The starting design was an antibody Fv set against the helices of a bacterial conserved domain protein.

Target: MLLKDNQELQLIKNSIIEGMLDYIVNDDNPAYTKADVEEFDRILEEHLLALSKTENKNSAMKCVKMTVIKLNQLNQKAGEELIETDQREGICEYIIKAGVLLGFNNENEDITEEWREW

Starting design: VH: QVQLVQSGAEVKKPGASVKVSCKASGYDAEVFYISWVRQAPGQGIEWMGWIFAYNGDTNYAQKVQGRVTMTTDRSTSTAYMDLRSLRSDDTAVYYCARLFPVFGYRSDGHYSMDVWGQGTTVTVSS VL: DVVMTQSPLSLPVTLGQPASISCRSSQSLQRIFFGDGLNWFQQRPGQSPRRLIYKASNRDSGVPDRFSGSGSGTDFTLKISRVEAEDVGFYYCMQMLYAPHTFGGGTKVEIK

Predicted structure:
Amino acid sequence: MLLKDNQELQLIKNSIIEGMLDYIVNDDNPAYTKADVEEFDRILEEHLLALSKTENKNSAMKCVKMTVIKLNQLNQKAGEELIETDQREGICEYIIKAGVLLGFNNENEDITEEWREW
Amino acid sequence: QVQLVQSGAEVKKPGASVKVSCKASGYDAEVFYISWVRQAPGQGIEWMGWIFAYNGDTNYAQKVQGRVTMTTDRSTSTAYMDLRSLRSDDTAVYYCARLFPVFGYRSDGHYSMDVWGQGTTVTVSS
Amino acid sequence: DVVMTQSPLSLPVTLGQPASISCRSSQSLQRIFFGDGLNWFQQRPGQSPRRLIYKASNRDSGVPDRFSGSGSGTDFTLKISRVEAEDVGFYYCMQMLYAPHTFGGGTKVEIK
Repeated sequence: MLLKDNQELQLIKNSIIEGMLDYIVNDDNPAYTKADVEEFDRILEEHLLALSKTENKNSAMKCVKMTVIKLNQLNQKAGEELIETDQREGICEYIIKAGVLLGFNNENEDITEEWREW
Repeated sequence: QVQLVQSGAEVKKPGASVKVSCKASGYDAEVFYISWVRQAPGQGIEWMGWIFAYNGDTNYAQKVQGRVTMTTDRSTSTAYMDLRSLRSDDTAVYYCARLFPVFGYRSDGHYSMDVWGQGTTVTVSS
Repeated sequence: DVVMTQSPLSLPVTLGQPASISCRSSQSLQRIFFGDGLNWFQQRPGQSPRRLIYKASNRDSGVPDRFSGSGSGTDFTLKISRVEAEDVGFYYCMQMLYAPHTFGGGTKVEIK
């Protein structure tokens, strides 16, 4: 089974996207766009693909770092308004769960904390 | 206020199909995230699957995999659950519910199965 | 599949007295950011289910404060501090952290 087809990871990512889209459609002057949400979706999908090609924890953590840095940059483009508390919680659980599924980390390790600016 | 209104009761024969609709109001069709469950007479609640309208992602329970298709129609703000090859043990009340399942608190509330449709009774008998 | 086990299956209660319903999951529902992913639902006779509690202990808007949820990990409890006539019905715990999403078998609350 491919990591991208994991039901829990799908559910987490889609729940974040739902919240972002709900904000956009209900705000008179949203701080970010559907294009930003599409880029967010791509970043998380590419994370799973890259992580699936890693062979050890060191290379897996490089994938995590790269993904977090891309999200820092996307959030900065969105005026720091793309990733708030509920997005942060969801993104962290997504990245942690992906690593757990491949055996690189435990569910109680926040492997994203060192690099996140959100 | 978000409401989910389902289509009416259906009586079907074994081998037929049924398509239950779930129309939303107060909820944008592009962000439709809907779970489907069912409840056989005198029984507990069984999850059937979910659909997210934004990207068409679906997830189906193993028990109904291969017999169910969940779709949405953005122009009418309606979700559909199509169950094929009906058997007598598919007799149940079918519910749609708004899904926002695994997250912690959002700033304006928590939406995991907080709004339910009124239910659609499907009876499968010969 | 994550098995959700409720007890008791039937709970006759005298009006005004407390009621307590137990739910156990076969796997921990605790997450580092999400907290405990356990929900409680009420289904009154002839009605759709209604969510009472999310994340183990958070009461929904409009749910009377006589309802409270507690527990963590694998062991959870729903309490009704003083049962009223309108509390008659079935109560279900539910998890949606793992596929398939699973409900407990239900607890029938009735006035004796």

All structures and outcomes here came from a model's predictions, and none was measured. Numbering is sequential along each chain; antibody residues are marked heavy or light, and unmarked residues are the target's.

Heavy Y33, W50, F52, Y54 and F103 lined the helix running from Q7 to N26. On another helix, light R31 formed a salt bridge with E93, which also hydrogen-bonded to the backbone of light I32, F33 and F34.

## Trial 1

Heavy F32->Y changed a CDR-H1 residue without lasting contacts, and heavy Y105->R one that grazed D86. Predicted affinity was far higher, and this design became the reference, the basis for further mutations. Heavy Y32 lay against E18 and D22 and hydrogen-bonded to D22 and N26, while heavy R105 remained peripheral. The added hydroxyl plausibly suited this polar patch, though neither mutation was tested alone.

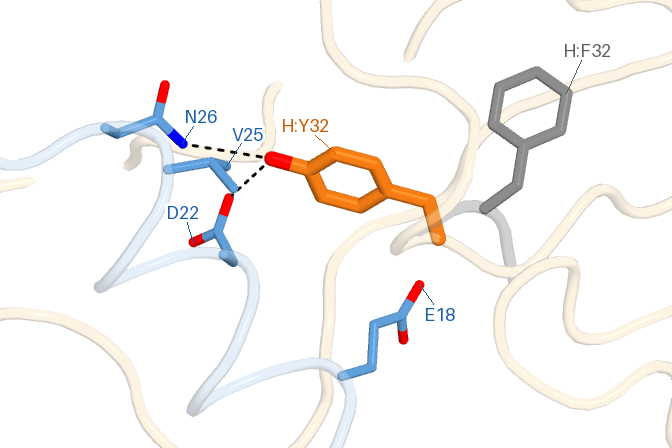
Heavy F32->Y beside E18, D22 and N26, with the old side chain gray, the new orange and target residues blue. In every panel, a dashed line is a polar contact in that particular model; the description keeps to bonds found in a majority of the models.

## Trial 2

Heavy Y33->G removed a ring resting on N14 and E18, and heavy V102->A shortened a side chain with no stable partner. By the model, binding became much less likely. The pose shifted, and heavy G33 scarcely reached E18, although heavy A102 gained a backbone hydrogen bond to S15. Lost aromatic packing probably contributed.

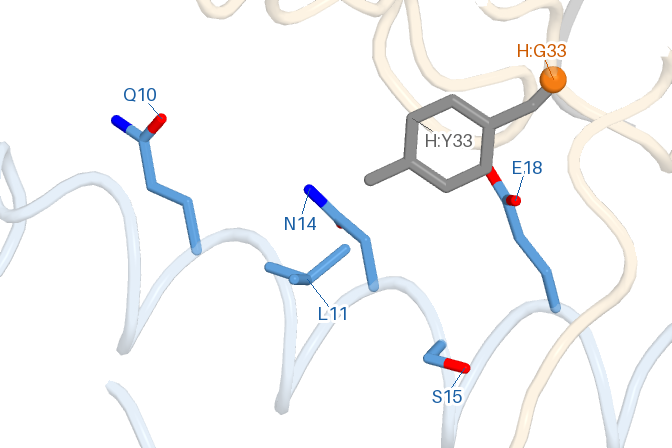
Heavy Y33->G beside L11, N14 and E18.

## Trial 3

Heavy D28->T altered a contact with V25, while light G35->K added charge at an unengaged position. Predicted affinity fell. Neither new residue held the target steadily, and light F33 gained contacts with E93, so the structure offered no clear explanation.

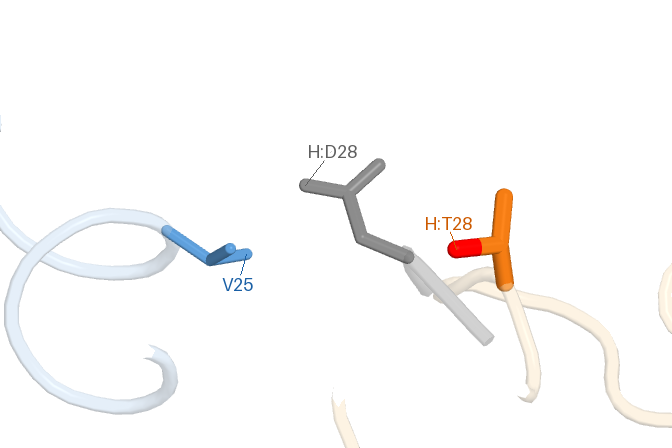
Heavy D28->T beside V25.

## Trial 4

Heavy Y33->G, Y54->R, N59->S and F103->Y came together. The old residues touched, respectively, N14 and E18; I17 and L21; Q7; and S15, I16, D86 and G90. The model rated the variant less likely to bind. The pose moved, heavy R54 formed a salt bridge with D41, and heavy Y32 lost E18 and N26. New charge pairing apparently could not replace the missing ring at heavy 33.

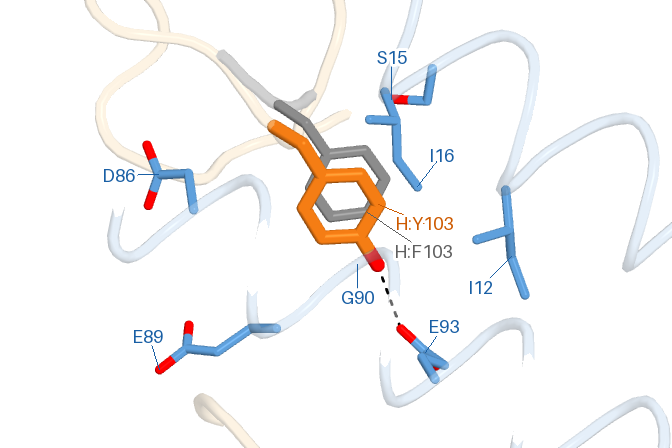
Heavy F103->Y among S15, I16, D86 and G90.

## Trial 5

Heavy Y54->H, D57->L and R106->F changed residues touching I17 and L21, N14, and Y23 and N26, respectively; light R31->M replaced the partner of E93. Predicted affinity dropped sharply. No reliable pose emerged, so a penalty for removing the N14 hydrogen bond and E93 salt bridge remained conjecture.

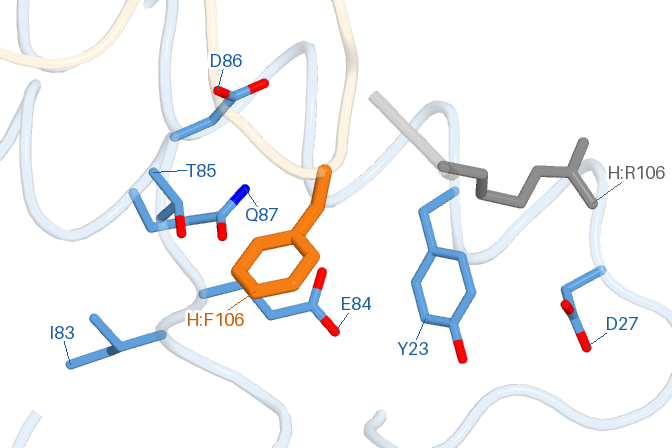
Heavy R106->F, overlaid on the reference pose near Y23, D27 and D86.

## Trial 6

Heavy Y32->G and Y33->P removed rings spanning N14 to N26. Heavy F103->M replaced another lying between two helices, and heavy G104->L enlarged a residue skimming G19, D86 and Q87. This design was far less likely to bind, by the model. In a shifted pose, heavy P33 still met E18, but the other three made only glancing contact. Losing three aromatic surfaces probably loosened the fit.

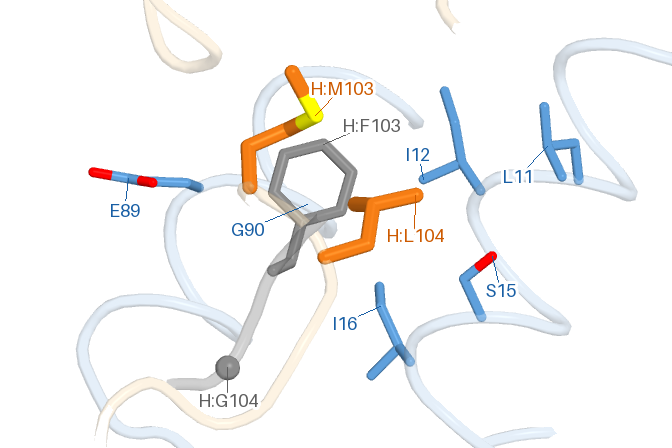
Heavy F103->M and G104->L near S15, I16 and G90, with the old binder overlaid on the new pose.

## Trial 7

Heavy V31->I enlarged a residue against L21 and V25, and heavy P101->T replaced one against E18 and D22. The result was much lower predicted affinity. Heavy I31 kept both partners and heavy T101 hydrogen-bonded to S15 and E18, while heavy Y32 lost its bond to N26. These changes did not readily explain so large a fall.

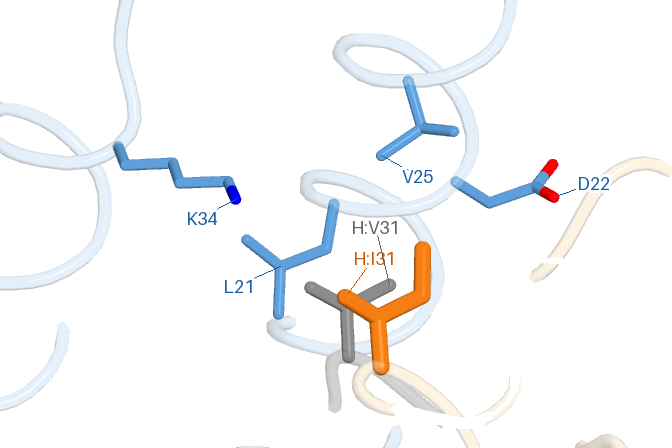
Heavy V31->I beside L21 and V25.

## Trial 8

Heavy V31->I, at L21 and V25, was combined with heavy Y33->F and F52->H, both over N14 and E18, and heavy F103->H, over S15, I16, D86 and G90. The model found binding far less likely and gave no dependable pose. Histidine, smaller and more polar, may have substituted poorly for the two packed phenylalanines.

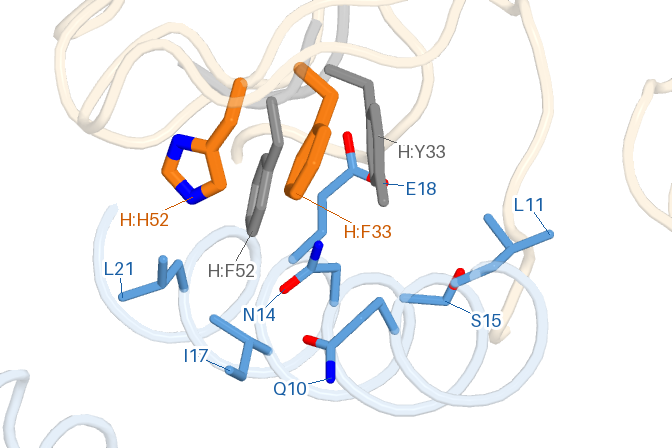
Heavy Y33->F and F52->H, overlaid on the reference pose near N14, I17 and E18.

## Trial 9

Heavy D28->F changed a neighbor of V25, heavy Y33->T and F52->W the rings over N14 and E18, and heavy Y111->R an unengaged residue. Predicted affinity was far lower. Heavy T33 and W52 still contacted E18, and heavy R111 paired with D22, but heavy F28 and V31 lost V25, and heavy W50 lost L11. Poorer hydrophobic packing seemingly outweighed the added salt bridges.

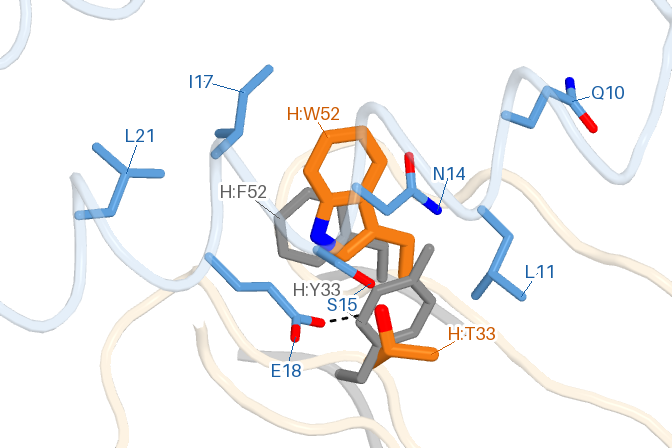
Heavy F52->W and Y33->T beside N14, I17 and E18.

## Trial 10

Heavy Y32->L replaced the partner of E18, D22 and N26. Heavy E30->Y and light M96->P altered residues brushing K34 and L11, respectively, and light A99->S one without steady contact. Binding became much less likely in the model. Heavy Y30 leaned on K34 and light S99 made a backbone hydrogen bond to E8, but heavy L32 held nothing. Leucine's inability to supply the tyrosine's hydrogen bonds was a plausible cause.

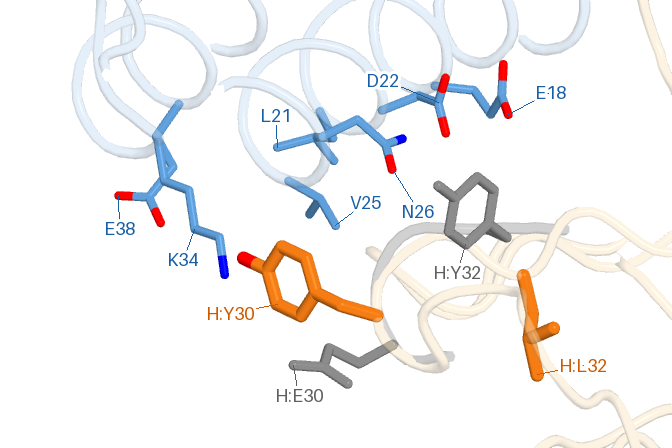
Heavy Y32->L and E30->Y near D22, N26 and K34.

## Trial 11

Heavy V31->I, Y33->F and P101->T changed residues touching L21 and V25, N14 and E18, and E18 and D22, respectively; light G35->K changed one without contacts. Predicted affinity rose, and all four entered the reference. Heavy F33 covered L11, N14, S15 and E18, heavy T101 hydrogen-bonded to S15 and E18, and heavy Y54 reached E38. Since heavy I31 and T101 had fared badly as a pair, heavy F33, light K35 or both made the difference. The phenylalanine seemed likelier, as the lysine found no partner; shedding the hydroxyl perhaps let the ring settle alongside the threonine.

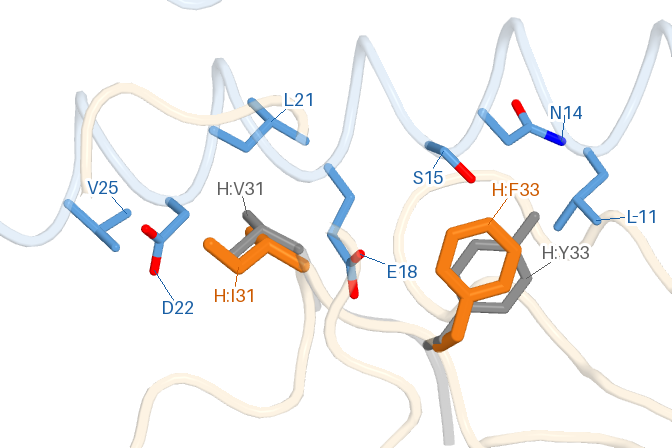
Heavy Y33->F and V31->I along L11, S15, E18, L21 and V25.

## Trial 12

Heavy F52->W enlarged the ring on N14, I17 and E18, and light R31->Y replaced an arginine bridging E8 and E93. Heavy L99->F and light P100->G altered faint contacts with E18 and Q7, respectively. The variant was less likely to bind, by the model. Heavy W52 lost E18, and light Y31 lay against E93 without either salt bridge. A neutral ring probably suited those glutamates less well.

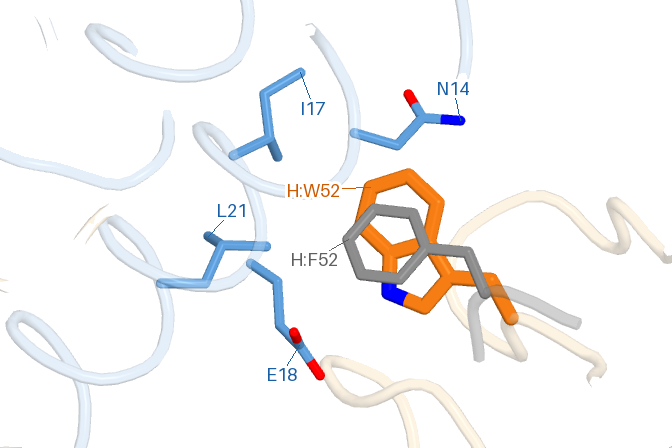
Heavy F52->W beside N14, I17 and E18.

## Trial 13

Heavy D28->T changed a residue now only grazing V25, heavy F100->P and R106->S two partners of D22, and light A99->P a neighbor of Q7 and E8. Predicted affinity was higher, making this the reference. Heavy T28 rested on V25, light P99 extended to L11, and heavy Y32 regained N26, though heavy P100 and S106 gave up D22. The prolines may have steadied their loops, but no single mutation could be credited.

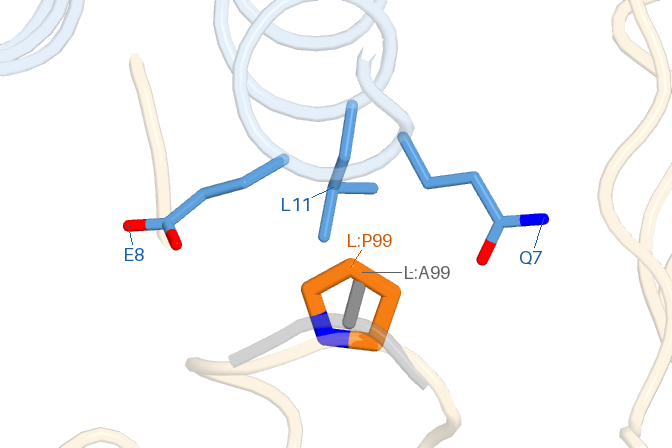
Light A99->P beside Q7, E8 and L11.

## Trial 14

Heavy S112->L replaced a residue without stable contacts, and light L97->K one that brushed L11. Predicted affinity was essentially unchanged, and the reference stayed. Heavy L112 only skimmed D22, and light K97 E8 and L11, suggesting that both were too peripheral to matter much.

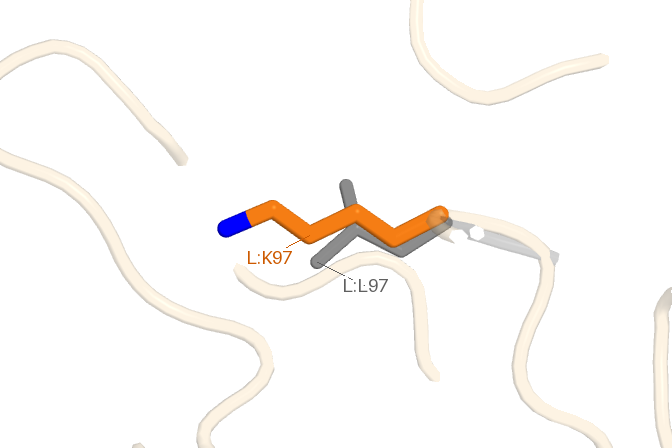
Light L97->K, with no target residue near enough to draw.

## Trial 15

Heavy F33->Q and F52->Y changed the rings over N14 and E18. Heavy Y54->G removed the partner of I17, L21 and E38, and heavy Y111->L altered one of D22. Modelled affinity fell steeply. Heavy Q33 hydrogen-bonded to S15, but both it and heavy Y52 lost E18, and heavy G54 made no lasting contact. Reduced coverage of the helix was the likely reason.

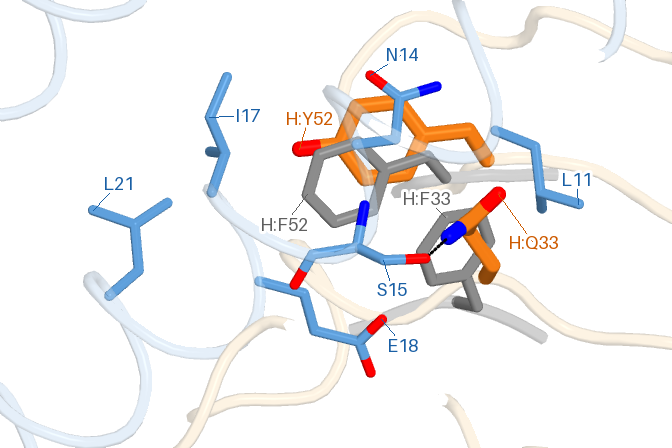
Heavy F33->Q and F52->Y beside N14, S15, I17 and E18.

## What the predictions favored

The best design came from trial 13, with far higher predicted affinity than the start.

Final design: VH: QVQLVQSGAEVKKPGASVKVSCKASGYTAEIYFISWVRQAPGQGIEWMGWIFAYNGDTNYAQKVQGRVTMTTDRSTSTAYMDLRSLRSDDTAVYYCARLPTVFGRSSDGHYSMDVWGQGTTVTVSS VL: DVVMTQSPLSLPVTLGQPASISCRSSQSLQRIFFKDGLNWFQQRPGQSPRRLIYKASNRDSGVPDRFSGSGSGTDFTLKISRVEAEDVGFYYCMQMLYPPHTFGGGTKVEIK

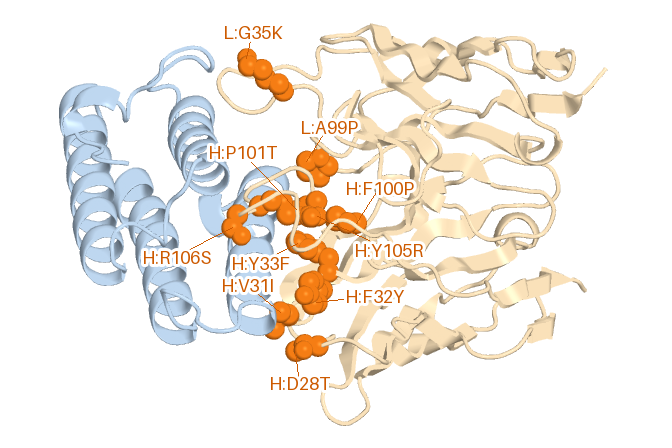
The final complex, with the target pale blue, the binder pale orange and side chains differing from the start as orange spheres.

The predictions favored aromatic coverage of the Q7 to N26 helix: tyrosine at heavy 32 to hydrogen-bond with D22 and N26, phenylalanines at heavy 33 and 52 over N14 and E18, tyrosine at heavy 54 against I17 and L21, and phenylalanine at heavy 103 near I12 and S15. Compact residues at heavy 28 and 31 and light 99 covered the ends. Around E93, the best design kept a positive charge at light 31, backbone hydrogen bonds from light 32 to 34, and rings at light 33 and 34.

The predictions disfavored combinations that replaced the central rings with small or polar residues, even when new salt bridges formed. Context also mattered: heavy T28, I31, F33 and T101 and light K35 all appeared in poorer variants before being carried forward with different partners.